Engineer: The target is an Lrp/AsnC family transcriptional regulator from the TACK group.

Target sequence: MEEKIVAYALLNISVGKEYDVINKLNTIENVAEAHIVYGEYDVVIKIEAPTLKSLEKTVMAIRKIPGVIRSTTLIST

Starting nanobody, numbered sequentially: QVQLVESGGGLVQAGGSLRLSCAASGFTSSNLATHWYRQAPGKEREWVAAIDSSEGYTHYADSVKGRFTISRDNAKNTVYLQMNSLKPEDTAVYYCNVKERTRSGRFPQYWGQGTQVTVSA

Computed backbone of the complex, before any changes:
Amino acid sequence: MEEKIVAYALLNISVGKEYDVINKLNTIENVAEAHIVYGEYDVVIKIEAPTLKSLEKTVMAIRKIPGVIRSTTLIST
Amino acid sequence: QVQLVESGGGLVQAGGSLRLSCAASGFTSSNLATHWYRQAPGKEREWVAAIDSSEGYTHYADSVKGRFTISRDNAKNTVYLQMNSLKPEDTAVYYCNVKERTRSGRFPQYWGQGTQVTVSA
């Protein structure tokens, strides 16, 4: 495949909703990895998108999952 | 061995309906998401719809919302795409895609071979 934009979404999730959110991530295009983590964030998501437009759509779809409180996106260069 | 078998494609007049099926076998995980993609000649592959395996969480591309419905029959391990109010621009090869969620945090994906849908004016 062609070059992809790599980004990381850092999520804060409602207490007790971590599994519910992670179980829905495979319905979202461009999600390559997701991990429950400890610290300031609850879940880290690796996104591989073909364009900035599709990256934005992926990020918005993640933010709409019930249980996601906050999402911060870091785009890799 | 993982297998995805699409069926239900064909020729239909504009305004008509078709139901596509994607039968999945060989998966060890119960947490699967099924996607439909389509590709018209000379165009990039386009995402159409997705459904999860547990709660029936669905979402659709804007171009098909209100016309297409994705559903799952858990007893048959089969996902359906009900396509109503078909238009000539819906003509494409439709692909079933399954994304598995593993304990390692990765989402390996699997593709079917596709089924042709042709909508005549």

Analyst: All structures and binding effects here are model predictions, not experimental findings.

Engineer: The first step is L32T/R101L. In the binder, L32 in CDR1 grazes target N26, and R101 in CDR3 rests against target I22. What happens?

Analyst: The modelled interface deteriorates. The variant has no reliable placement on the target, and neither mutation can be blamed alone.

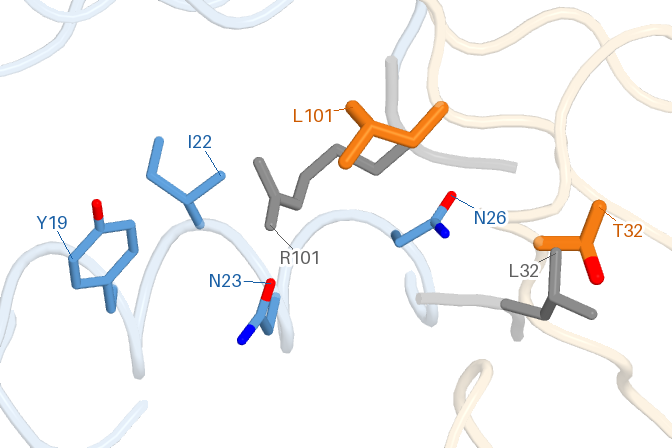
L32T/R101L near target Y19, I22, N23 and N26, with old side chains gray, new ones orange and target residues blue. The close-ups each come from a single predicted structure, whose polar contacts are dashed; the text goes by what most predictions agree on, which may be fewer bonds.

Engineer: What about D52S in CDR2, where the aspartate lightly touches target K24 and T27?

Analyst: It is computed to be favorable and is carried forward. Serine only brushes T27, and binder F107 loses contact with target E33. The contacts don't explain the gain, though a neutral side chain may be easier to bury.

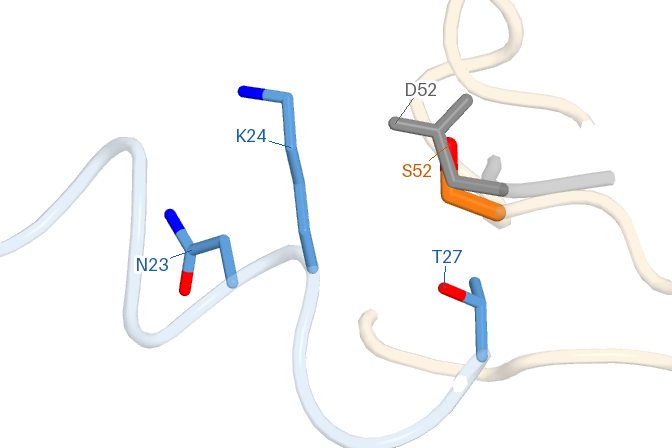
D52S beside target N23, K24 and T27.

Engineer: Next is L32E/Y57R, replacing the leucine near target N26 and a CDR2 tyrosine lying against target K24.

Analyst: The modelled interface deteriorates sharply, leaving no dependable pose. Arginine might be repelled by K24, but the two new charges aren't tested separately.

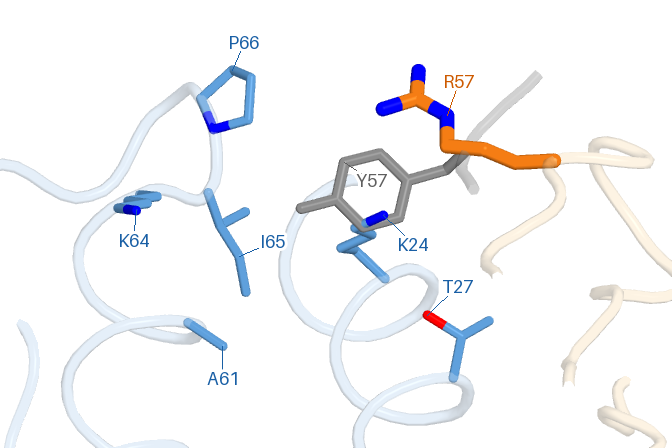
Y57R with target K24, T27, I65 and P66.

Engineer: And N31H/A50L? Binder N31 in CDR1 hydrogen-bonds to target N23 and N26, while A50 in CDR2 sits against target T27.

Analyst: That pair is computed to be strongly unfavorable, and its position is uncertain. Lost hydrogen bonds or crowding at T27 could be responsible.

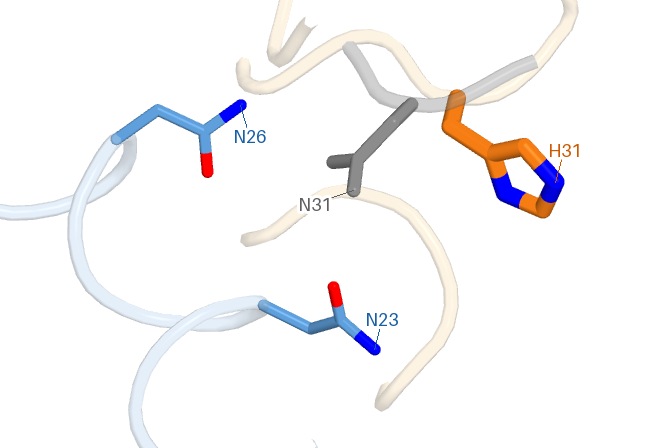
N31H near target N23 and N26, with the variant laid onto the earlier design's pose.

Engineer: In CDR3, G105 makes a backbone hydrogen bond with target A34, and R106 a salt bridge with target E33. How does G105N/R106Y fare?

Analyst: The modelled interface deteriorates. Asparagine keeps the backbone bond and leans on A34, and binder N31 gains a backbone bond to target N26. Tyrosine still touches E33 but cannot pair with its charge, a plausible cost, although losing glycine may matter too.

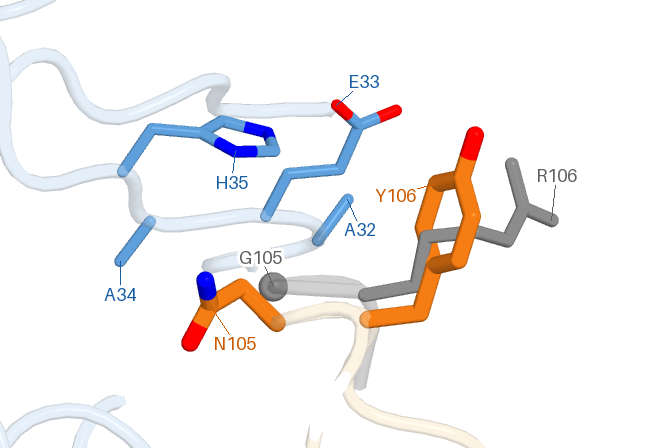
G105N/R106Y along target A32, E33, A34 and H35.

Engineer: Take H59Y in CDR2. The histidine hydrogen-bonds to the side chain and backbone of target T27, and contacts I28.

Analyst: This is computed to be highly unfavorable, with no settled binding position. The longer tyrosine probably cannot reproduce the bonds made by histidine's ring nitrogens.

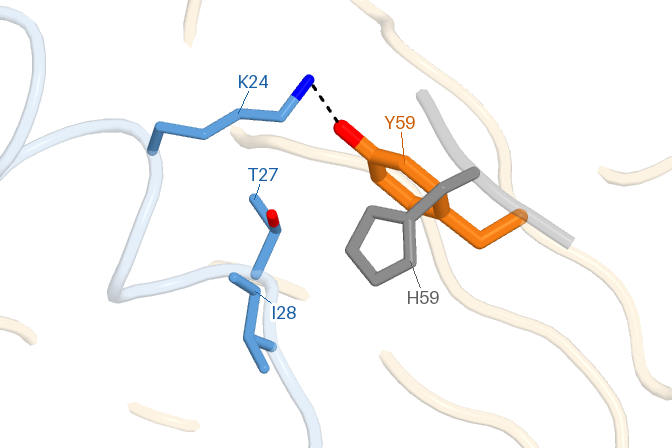
H59Y near target K24, T27 and I28.

Engineer: What does A50S do to the alanine's contact with target T27?

Analyst: The modelled interface deteriorates badly, and the binder cannot be placed reliably. Considering the earlier leucine variant too, I infer a snug site that suits a small, nonpolar side chain.

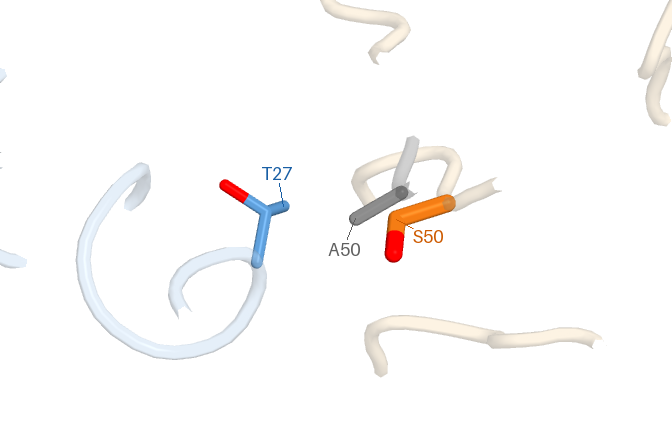
A50S beside target T27.

Engineer: How about Y57W, enlarging the ring that rests on target K24?

Analyst: It is computed to be unfavorable. Tryptophan reaches target K24, T27 and P66, and binder N31 gains a backbone bond to target N26, but binder H59 loses contact with target I28. The bulkier ring may disturb its neighbor.

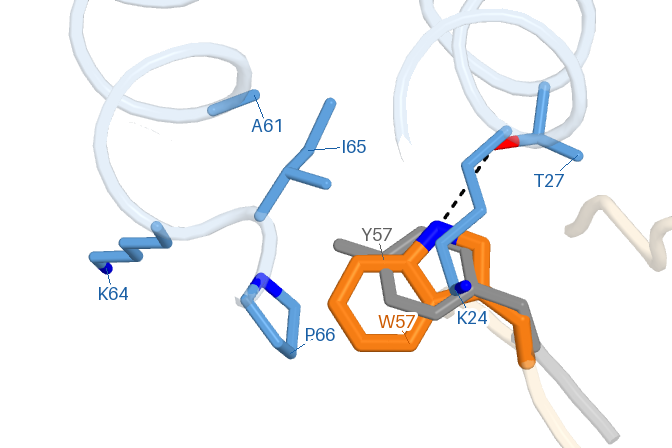
Y57W among target K24, T27, I65 and P66.

Engineer: Now N31G/G105A. Binder N31 bonds to target N23 and N26, and binder G105 to the backbone of target A34.

Analyst: The modelled interface deteriorates severely, with no trustworthy pose. Glycine cannot supply asparagine's side-chain bonds, and alanine may restrict the CDR3 backbone, but their effects can't be separated.

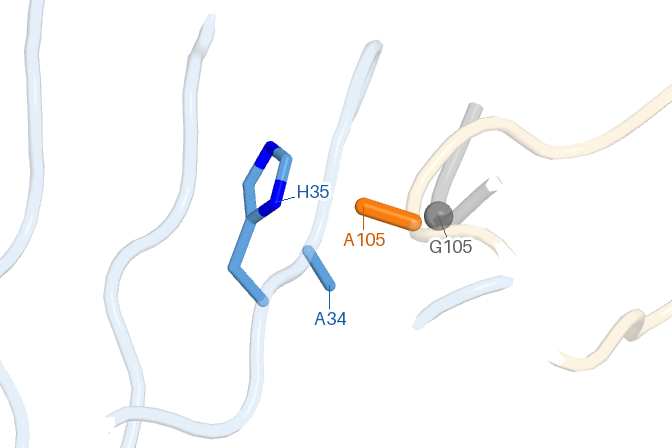
G105A near target A34 and H35.

Engineer: What about I51R/E55D in CDR2? I51 just brushes target T27, and E55 has no stable contact in the best design so far.

Analyst: The modelled interface improves, so both mutations stay. D55 forms a salt bridge with target K24, while R51 remains marginal. Binder N31 loses a bond to target N26, and binder F107 a backbone bond to target A32. The shorter acid may hold K24 more steadily, though this step doesn't isolate it.

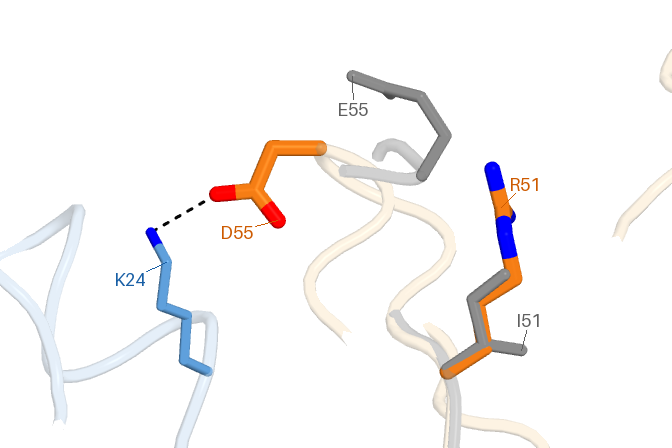
I51R/E55D with target K24, the old binder laid onto the new pose.

Engineer: Binder Y57 now lies against target K24, I65 and P66. What does Y57H give?

Analyst: It is computed to be very unfavorable, and no clear pose emerges. With arginine and tryptophan variants also faring worse, tyrosine seems to have the size and character for this largely nonpolar surface.

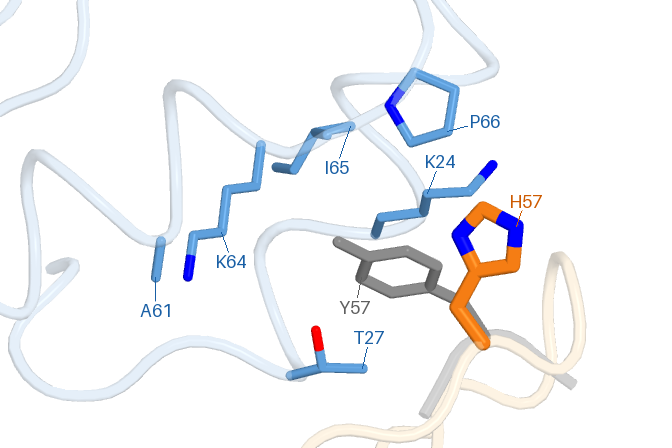
Y57H near target K24, I65 and P66, with the variant laid onto the earlier design's pose.

Engineer: Consider F107M in CDR3. The phenylalanine covers target L25, N26 and V31 through A34.

Analyst: The modelled interface improves, and M107 joins the best design so far. It keeps contact with L25, N26, V31 and A32 and restores the backbone bond to A32. Binder N31 gains bonds to target N26, and binder S52 one to target N23's backbone. Flexible methionine probably lets the loops settle better than the rigid ring does.

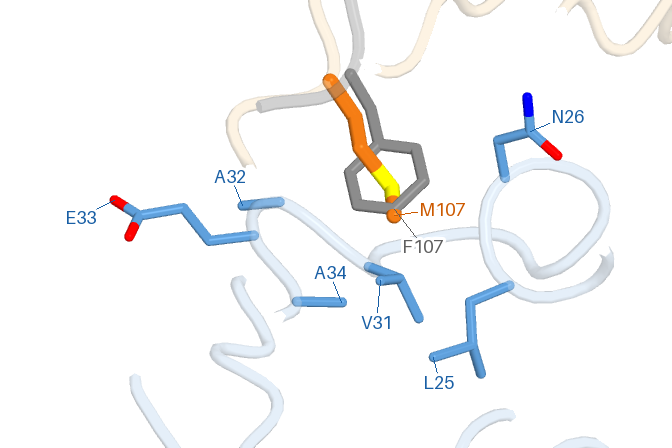
F107M against target L25, N26, V31, A32, E33 and A34.

Engineer: And K99G in CDR3? The lysine contacts target N26, bonds to it through its own backbone, and hydrogen-bonds to the backbones of target I28 and V31.

Analyst: That mutation is computed to be strongly unfavorable. Glycine hardly reaches N26, and a new bond from binder R101 to target A34's backbone doesn't compensate. Lysine's amine likely anchors the target loop through its carbonyls.

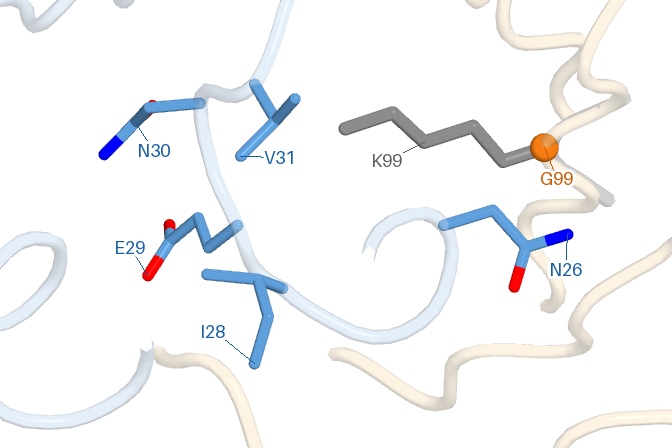
K99G beside target N26, I28 and V31.

Engineer: Binder H35 in CDR1 bonds to target N26's backbone and rests on T27. What follows from H35Y?

Analyst: The modelled interface deteriorates markedly. Tyrosine keeps those contacts and adds a bond to target I28's backbone, while binder R101 bonds to target A34. However, binder K99 loses its backbone bond to N26. The larger ring may crowd that lysine, so extra bonds need not mean a better fit.

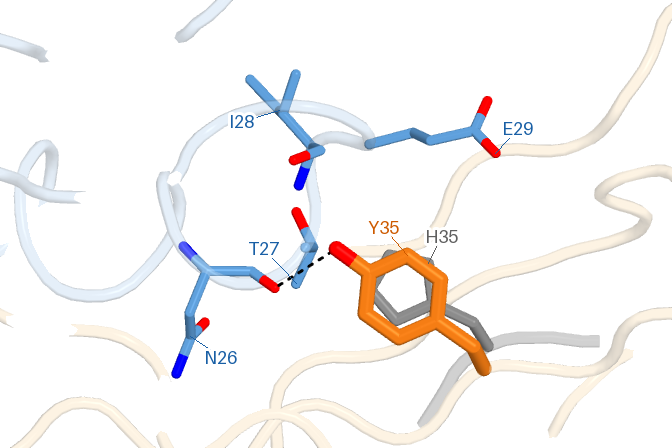
H35Y near target N26, T27, I28 and E29.

Engineer: What of S104T, at a CDR3 position that skims the target's H35?

Analyst: The modelled interface is essentially unchanged, and serine stays. Threonine is just as peripheral, so its extra methyl presumably finds little to touch. Binder S52 loses its bond to target N23 without evident cost.

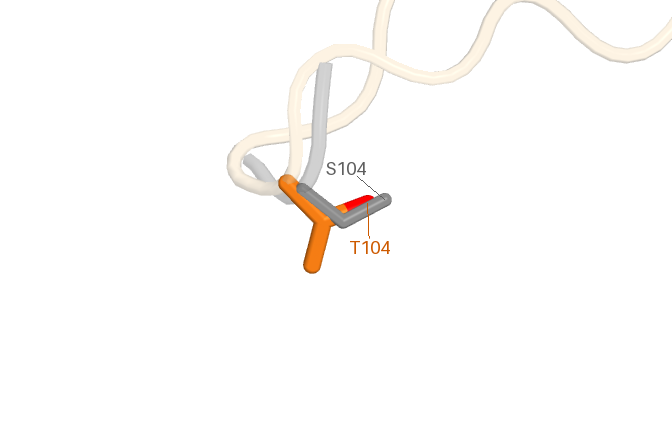
S104T, with no target residue close enough to be drawn.

Engineer: Then S54I/R101S. Binder S54 in CDR2 grazes target N23, while R101 touches target I22 and hydrogen-bonds to N23.

Analyst: The pair is computed to be favorable and is kept. I54 lies against N23, and S101 hydrogen-bonds to target N26, although binder K99 loses its backbone bond there. Added packing and a short polar partner could each help.

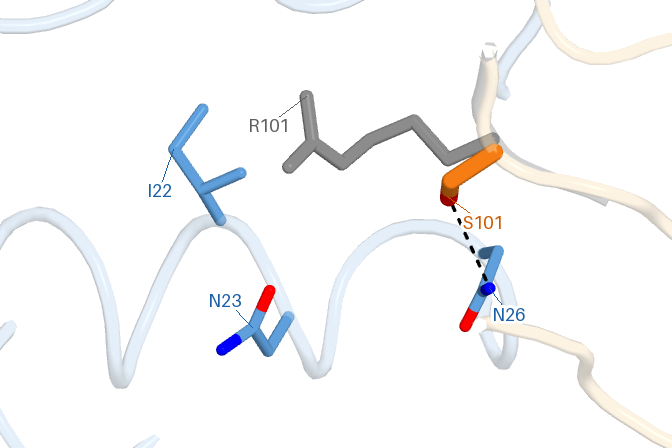
R101S near target I22, N23 and N26.

Engineer: Which design is best overall?

Analyst: The one carrying I51R/D52S/S54I/E55D/R101S/F107M. Its modelled interface is far better than the starting one, and its pose is predicted with confidence.

Final sequence: QVQLVESGGGLVQAGGSLRLSCAASGFTSSNLATHWYRQAPGKEREWVAARSSIDGYTHYADSVKGRFTISRDNAKNTVYLQMNSLKPEDTAVYYCNVKESTRSGRMPQYWGQGTQVTVSA

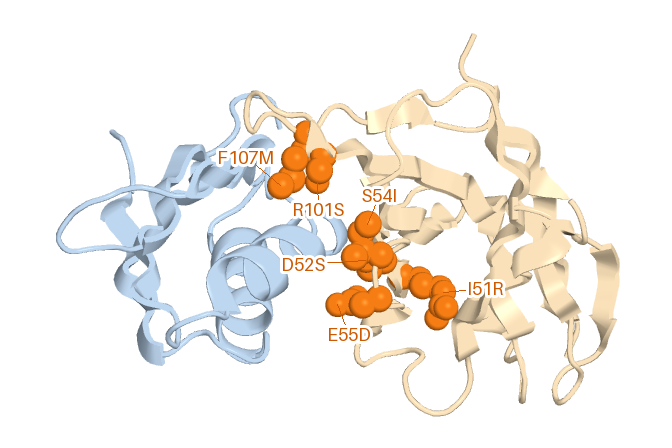
The final complex, with the target pale blue, the binder pale orange and side chains that differ from the start as orange spheres.

Engineer: What does this target want from a binder?

Analyst: The predictions favor precisely sized partners for the target helix from N23 to T27 and the loop and strand beyond it. Binder N31, H35 and S101 offer hydrogen bonds around target N26, while target T27 suits a small nonpolar A50 and histidine at binder position 59. Binder K99 supplies an amine to the target loop's backbone.

Target K24 is met by acidic D55 and by Y57, which also covers target I65 and P66. Small, neutral S52 is preferred nearby, and I54 adds packing against target N23. Along the target strand, the favored design has G105 and flexible M107 making backbone bonds, with R106 beside target E33.

The predictions argue against enlarging either binder histidine to tyrosine, adding polarity at position 50, replacing Y57 with a larger or smaller ring, or removing the K99 side chain.